Mutating a nanobody against an antibiotic biosynthesis monooxygenase

The target, from an Anaerolineae bacterium: MIVIHVVVSIKPEYQAEFVSQEQKFMAAAQQMAGCRSFSLYKDVHQENTFAIYETWETSADFENYQQSDLFSQYRQSIGPMLMGEPTSNYYNAAPLTN

The starting nanobody: QVQLVESGGALVQPGGSLRLSCAASGFTSSITAMRWYRQAPGKEREWVAGMNIIFGRTSYEDSVKGRFTISRDDARNTVYLQMNSLKPEDTAVYYCNVMSFYDYWGQGTQVTVSS

Modelled complex:
Amino acid sequence: MIVIHVVVSIKPEYQAEFVSQEQKFMAAAQQMAGCRSFSLYKDVHQENTFAIYETWETSADFENYQQSDLFSQYRQSIGPMLMGEPTSNYYNAAPLTN
Amino acid sequence: QVQLVESGGALVQPGGSLRLSCAASGFTSSITAMRWYRQAPGKEREWVAGMNIIFGRTSYEDSVKGRFTISRDDARNTVYLQMNSLKPEDTAVYYCNVMSFYDYWGQGTQVTVSS
């Protein structure tokens, strides 16, 4: 199982628009093959900061998502909203509990 | 600031070899992919070879399979393209492409294959 943890900082003037666009994007991404979960979180102590957690069945499923038009269009739409490049962490993981 | 510097382009005879280098610096986020593209005069830029950094997978355009090898030096954030059995049709400006969240491009290095 592939786990991705993304930290993103969003310009103050785009906070609400980012959340709205991210929710639409997440709904579309969750329909892609192998997507197990896709969630948005807000840092309650930092108003500009969000975390995104993704889980994918296989590395091939995640690679197909990264190469998709969906992801390409997403990067173009949120790029102007960013206060810098997102920080992404990648893990190959298995649940310790069922 | 992100910088990509290609080097190693040269004039070489058919059947010859070259090794291209692309040194990447200034990245604050994890690099996820490293790729080579080329553009011949009057043609569109075309993908040649790529490496998925996350999973360590390499891939090649069909006309270069078995002749070209992409590799990297993790310690120096440098990607290489070893080009063997060069043909006149390999003549092009070769571009490095490196992806983190954004795609970044170098300015290119000229490879010329002629007798």
């Amino acid at each position: 199982m592939i786990v991705i943890h993304v930290v993103v900082s969003i310009k103050p003037e785009y906070q609400a628009e980012f959340v709205s666009q991210e929710q639409k994007f997440m709904a579309a991404a969750q329909q892609m093959a192998g997507c197990r979960s896709f969630s948005l979180y807000k840092d309650v102590h930092q108003e500009n900061t969000f975390a995104i957690y993704e889980t994918w069945e296989t590395s091939a499923d995640f690679e197909n998502y990264q190469q998709s038009d969906l992801f390409s269009q997403y990067r173009q739409s949120i790029g102007p909203m960013l206060m810098g490049e997102p920080t992404s962490n990648y893990y190959n993981a298995a649940p310790l509990t069922n | 600031q992100v910088q990509l510097v290609e080097s190693g382009g040269a004039l070489v005879q058919p059947g010859g070899s070259l090794r291209l280098s692309c040194a990447a610096s200034g990245f604050t986020s994890s690099i996820t992919a490293m790729r080579w593209y080329r553009q011949a005069p009057g043609k569109e830029r075309e993908w040649v070879a790529g490496m998925n950094i996350i999973f360590g997978r390499t891939s090649y355009e069909d006309s270069v399979k078995g002749r070209f090898t992409i590799s990297r030096d993790d310690a120096r954030n440098t990607v290489y393209l070893q080009m063997n059995s060069l043909k006149p049709e390999d003549t092009a400006v070769y571009y490095c492409n490196v992806m983190s969240f954004y795609d970044y491009w170098g300015q290119g290095t000229q490879v010329t294959v002629s007798s």

The site spanned a helical stretch of the target around Glu63 and Arg75, a loop carrying Glu85, and a strand bearing Tyr90. The binder's CDR2 lay against target Glu63, while its CDR3 reached Arg75 and Glu85. Numbering is sequential along each chain, not by an antibody scheme. All structures and outcomes here were computed, and none was measured. Each variant carried mutations in the binder and was compared with the baseline, the best design up to that point.

The first variant combined asparagine 52 to threonine, phenylalanine 55 to leucine and tyrosine 102 to phenylalanine: predicted binding improved greatly, making it the baseline. Thr52 kept the hydrogen bond to target Glu63 and added packing against Glu63 and Gln67. Leu55 gave up target Ile2 and Phe62 but gained Ala60 and a backbone hydrogen bond to Glu63. Phe102, lacking the hydroxyl, extended its contacts to target Gly79 and Leu82. Closer nonpolar fit may explain the gain, though no mutation could be credited alone.

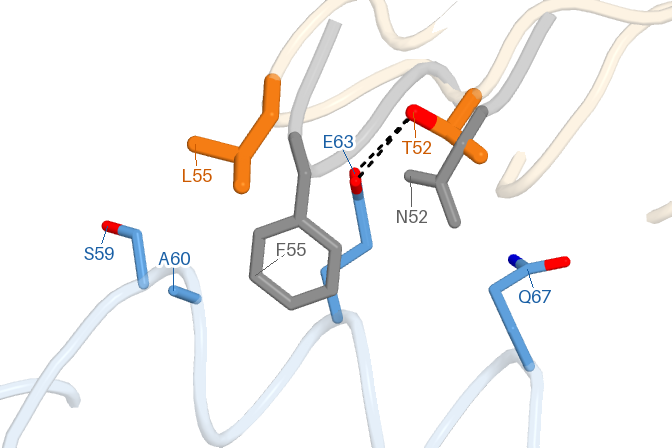
Phenylalanine 55 to leucine and asparagine 52 to threonine near target Ser59, Ala60, Glu63 and Gln67, with the old binder laid onto the new pose, old side chains gray, new ones orange and target residues blue. Dashes in these pictures mark polar contacts in a single prediction; the text counts only contacts that most of the models share.

One would expect the variant with serine 29 to arginine, arginine 57 to valine and phenylalanine 101 to tyrosine to bind far more weakly than the baseline. Val57 could not replace arginine's salt bridge to target Glu63 or its hydrogen bond to Asn64. Tyr101 lost packing against target Tyr74, Arg75 and Leu82, perhaps because its hydroxyl suited this largely nonpolar pocket poorly. Arg29 traded hydrogen bonds with target Pro86 and Ser88 for others with Asn89 and Tyr90.

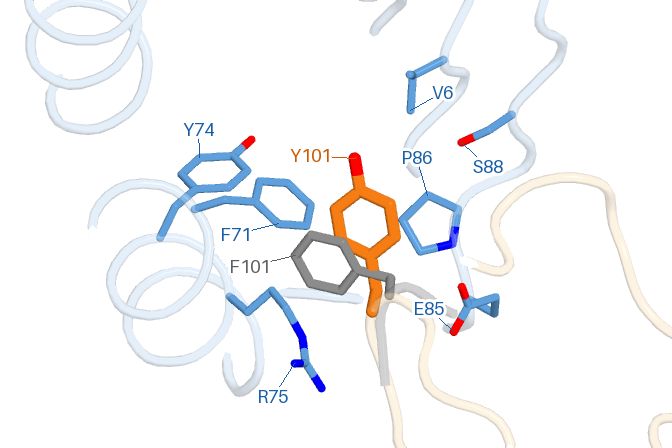
Phenylalanine 101 to tyrosine among target Phe71, Tyr74, Arg75 and Pro86.

With serine 29 to methionine and isoleucine 54 to leucine, the modelled binder engaged the target more strongly and became the baseline. Met29 exchanged serine's hydrogen bonds for packing against target Glu85, whose side chain offers methylene groups as well as charge. Leu54 left target Tyr90, kept Phe62, and settled against Ser59 and Glu63.

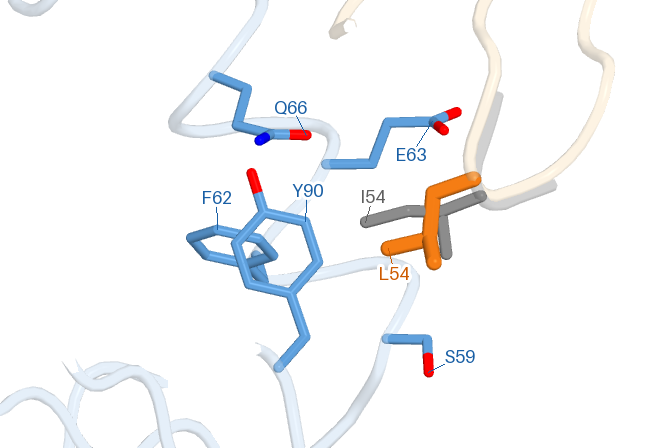
Isoleucine 54 to leucine near target Ser59, Phe62, Glu63 and Tyr90.

Next came methionine 29 to arginine, threonine 32 to alanine and arginine 57 to asparagine, a probable impairment in the prediction. Arg29 left target Glu85 despite their opposite charges. Ala32 kept target Gln66 and added a backbone hydrogen bond to Gln67, but the short, neutral Asn57 only grazed Glu63, forfeiting the salt bridge.

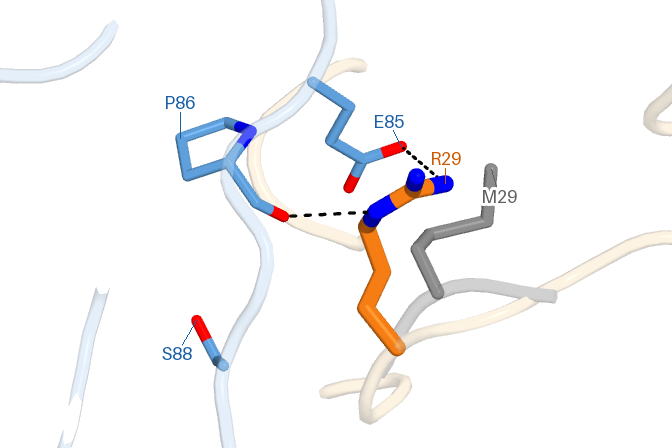
Methionine 29 to arginine near target Glu85, Pro86 and Ser88.

For threonine 32 to tyrosine, methionine 34 to valine and serine 100 to alanine, the computed verdict was an improved binder, which became the baseline. Tyr32 kept target Gln66, reached Phe71 with its larger side chain and made a backbone hydrogen bond to Gln67, plausibly enlarging the buried surface. Ala100 lost a hydrogen bond to target Glu85 but held its backbone bond to Arg75. Position 34 made no steady contact before or after.

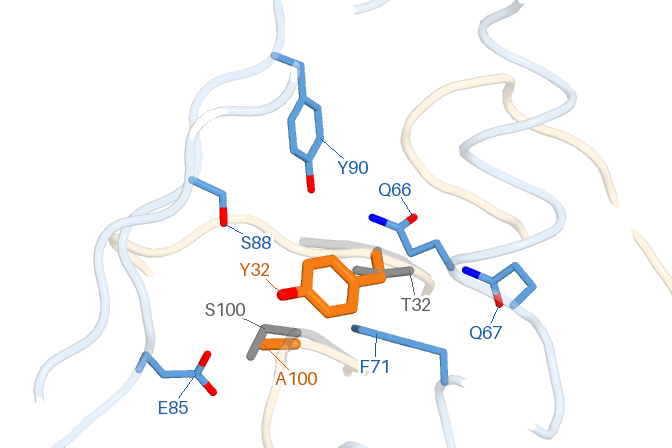
Threonine 32 to tyrosine and serine 100 to alanine, with target Gln66, Gln67, Phe71 and Glu85.

With serine 30 to threonine and leucine 54 to proline in place, the binder was predicted to fall far short of the baseline. Thr30 preserved the hydrogen bond to the backbone of target Ser88 and added packing on Tyr90. Pro54 lost leucine's packing on target Phe62 and its backbone hydrogen bond to Glu63. Proline lacks an amide hydrogen and restricts the loop, making it the likelier cause.

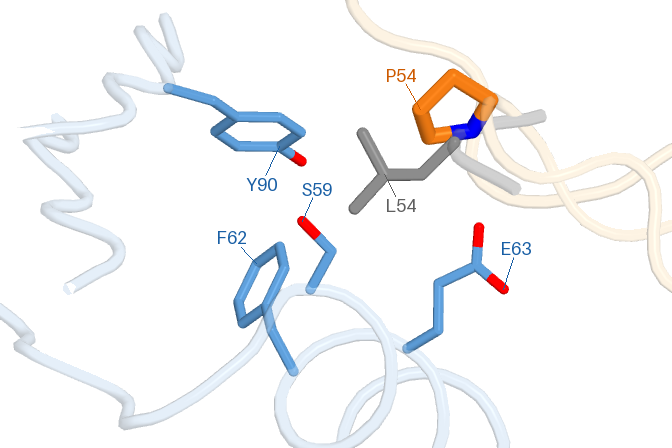
Leucine 54 to proline near target Phe62 and Glu63.

Methionine 29 to isoleucine came with tyrosine 32 to arginine, and predicted binding deteriorated sharply. Neither new side chain held a steady contact, so packing on target Glu85, Gln66 and Phe71 disappeared from these positions. Binder Ser30 also lost its bond to target Ser88, suggesting that CDR1 had shifted.

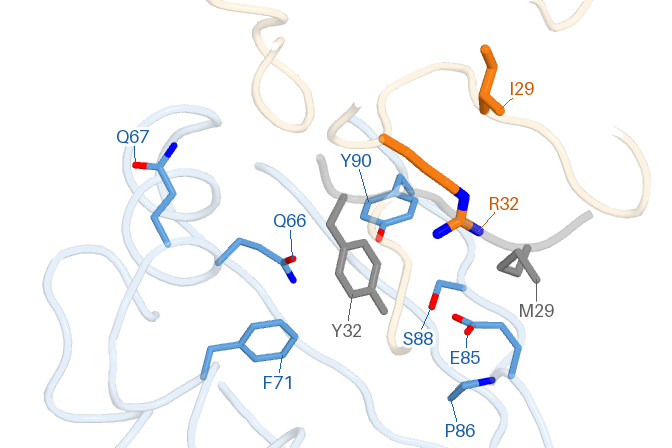
Tyrosine 32 to arginine and methionine 29 to isoleucine, with target Gln66, Phe71 and Glu85.

Given leucine 54 to arginine and glycine 56 to aspartate, one would expect much weaker binding. The variant had no reliable pose, so its contacts could not explain the result. Chemically, it put a charge where leucine had covered target Phe62, and an acid near Glu63.

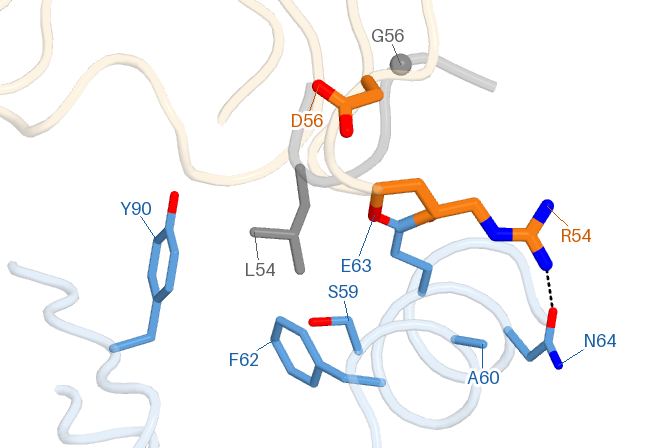
Leucine 54 to arginine and glycine 56 to aspartate near target Phe62, Glu63 and Asn64.

The variant with tyrosine 32 to leucine, arginine 57 to histidine and tyrosine 104 to histidine engaged the target far less strongly in the model. Leu32 still packed against target Gln66 and Phe71 but lost the backbone bond to Gln67, while His104 kept tyrosine's contacts with Glu85. The clearest loss was at His57, shorter than arginine and mostly uncharged, which hardly reached target Glu63.

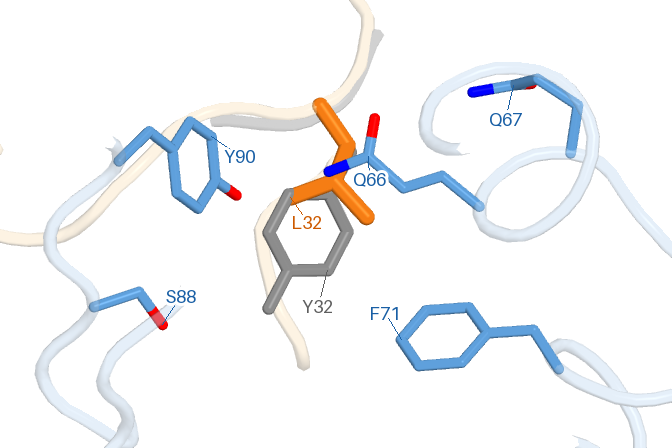
Tyrosine 32 to leucine near target Gln66, Gln67 and Phe71.

Isoleucine 53 to phenylalanine, methionine 99 to arginine and tyrosine 104 to glutamine together gave a probable large impairment. No dependable pose emerged. Met99 had rested against target Arg75, so an arginine there may have been repelled, but the cause remained uncertain.

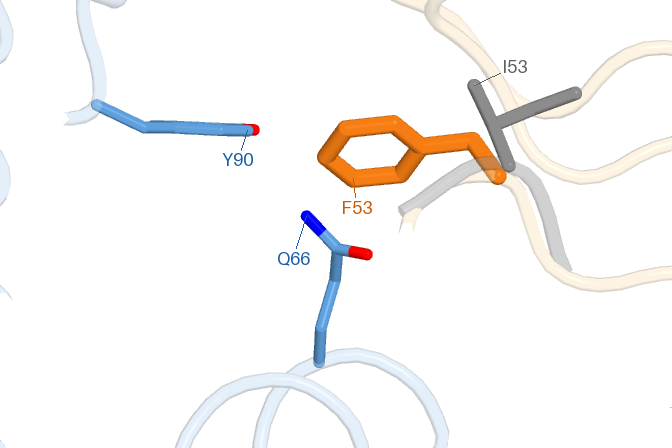
Isoleucine 53 to phenylalanine near target Gln66 and Tyr90, with the variant laid onto the earlier design's pose.

For leucine 54 to glutamine, arginine 57 to asparagine and phenylalanine 102 to valine, the predicted verdict was a badly impaired binder. Gln54 gained a hydrogen bond to target Ser59 but left Phe62, and Asn57 again lost the Glu63 salt bridge. The small Val102 touched only target Pro86, whereas the ring had covered Gly79, Leu82, Gly84 and Glu85.

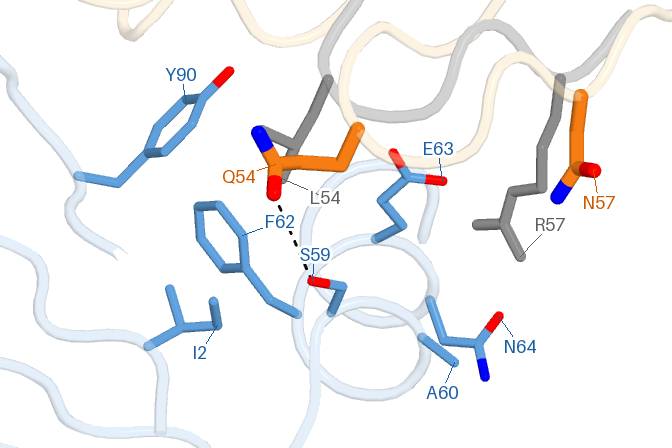
Leucine 54 to glutamine and arginine 57 to asparagine near target Ser59, Phe62, Glu63 and Asn64.

With leucine 55 to tyrosine, arginine 57 to glutamine and phenylalanine 101 to tryptophan, the binder was computed to underperform the baseline severely. It could not be placed with confidence. Tryptophan may have overfilled the pocket beside target Phe71 and Ile78, while glutamine removed the charge that had paired with Glu63.

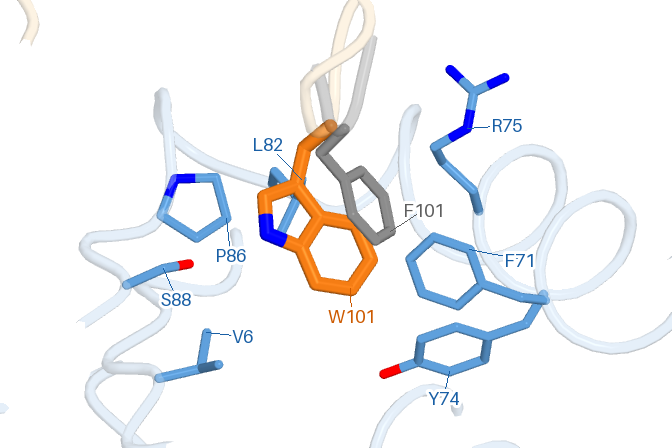
Phenylalanine 101 to tryptophan among target Phe71, Tyr74, Arg75 and Leu82.

Another variant joined threonine 52 to histidine, glycine 56 to tyrosine and alanine 100 to aspartate: predicted binding fell steeply. The pose was too uncertain to read. Added bulk beside target Glu63 and an acid near Glu85 were both possible causes.

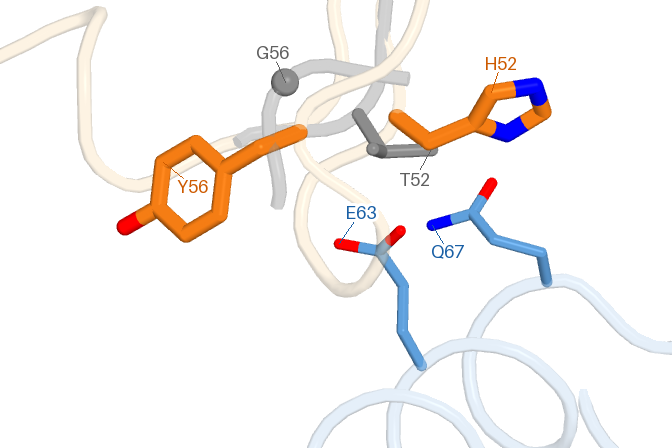
Threonine 52 to histidine and glycine 56 to tyrosine near target Glu63 and Gln67, with the variant laid onto the earlier design's pose.

One would expect leucine 54 to isoleucine, alanine 100 to serine and phenylalanine 102 to tyrosine to leave binding about as tight as before, and the baseline stayed. Ile54 kept target Phe62, Ser100 regained its hydrogen bond to Glu85, and Tyr102 traded packing on Leu82 and Gly84 for a hydrogen bond to the Gly79 backbone. All three restored starting residues, hinting that the earlier gains owed more to other mutations.

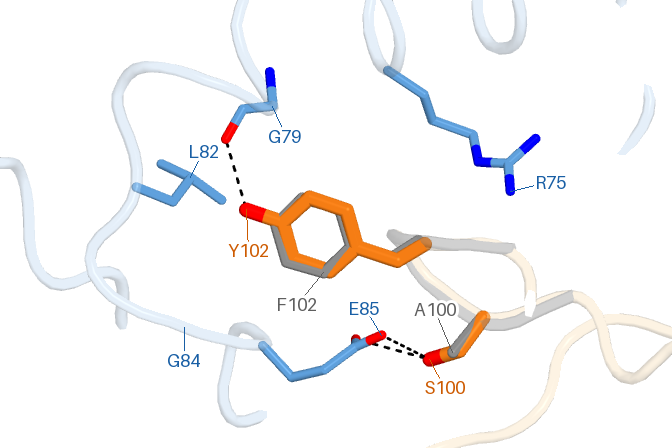
Phenylalanine 102 to tyrosine and alanine 100 to serine near target Arg75, Gly79, Leu82 and Glu85.

Carrying alanine 100 to lysine and phenylalanine 101 to tyrosine, the modelled binder engaged the target much less strongly. Lys100 added contacts with target Glu85, Pro86 and Ser88, yet binder Met29, Ser30 and Tyr32 all lost contacts. Tyr101 reached target Val6 but again gave up Tyr74, Arg75 and Leu82 packing. More contacts at one position did not mean a better interface.

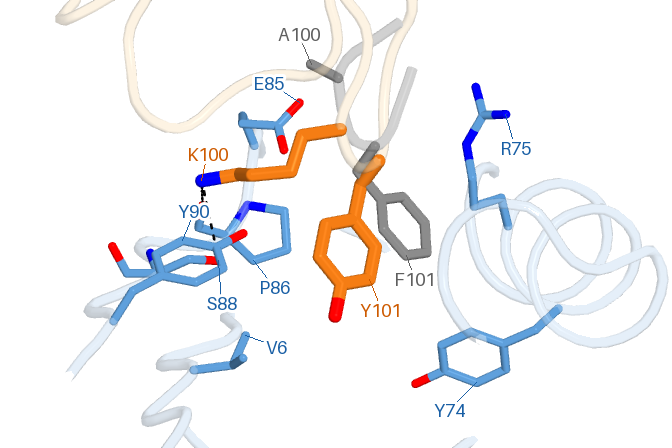
Phenylalanine 101 to tyrosine and alanine 100 to lysine, with target Val6, Tyr74, Arg75 and Glu85.

Serine 30 to threonine, leucine 55 to tyrosine and tyrosine 104 to arginine amounted to a large predicted impairment. Arg104 formed a salt bridge with target Glu85, but Thr30 lost Ser88. Tyr55 left target Ala60 and Glu63 for a hydrogen bond to Asn92, and neighboring binder Leu54 lost its backbone bond to Glu63, suggesting that CDR2 had been displaced.

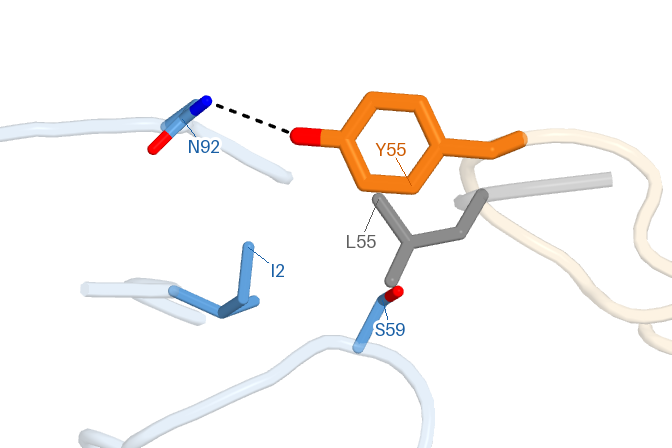
Leucine 55 to tyrosine near target Ile2, Ser59 and Asn92, with the old binder laid onto the new pose.

The best design came from the fifth variant and carried Met29, Tyr32, Val34, Thr52, Leu54, Leu55, Ala100 and Phe102. It had a confidently modelled interface and was predicted to bind far better than the starting nanobody.

Its sequence: QVQLVESGGALVQPGGSLRLSCAASGFTMSIYAVRWYRQAPGKEREWVAGMTILLGRTSYEDSVKGRFTISRDDARNTVYLQMNSLKPEDTAVYYCNVMAFFDYWGQGTQVTVSS

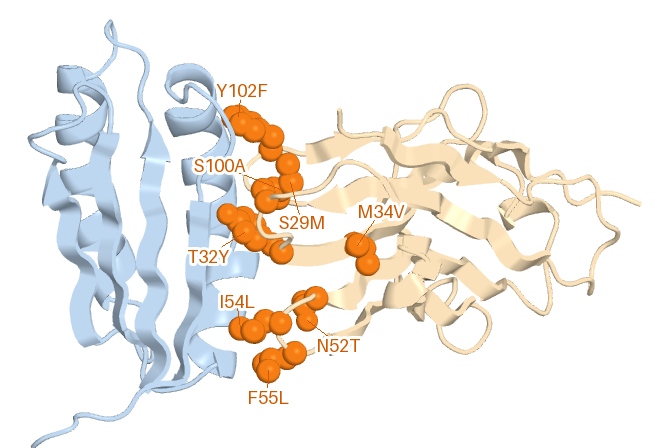
The final complex, with the target pale blue, the binder pale orange and side chains that differ from the start as orange spheres.

The predictions favored a binder that gripped target Glu63 with CDR2 and filled the pocket beside Arg75 with CDR3. In CDR2, that meant a small Thr52, a branched nonpolar residue at 54 over target Phe62, Leu55, and Arg57 for the salt bridge. In CDR3, it meant Phe101 in the pocket, an aromatic ring at 102 and a small residue at 100, with Asp103 pairing with target Arg75 and Tyr104 meeting Glu85. In CDR1, Met29 against target Glu85 and Tyr32 against Gln66 and Phe71 accompanied gains.

The predictions disfavored every variant that replaced binder Arg57, enlarged Phe101 or Gly56, put tyrosine at 55, placed proline or a polar residue at 54, or introduced a new charge. Because mutations always came in groups, these preferences remained inferences.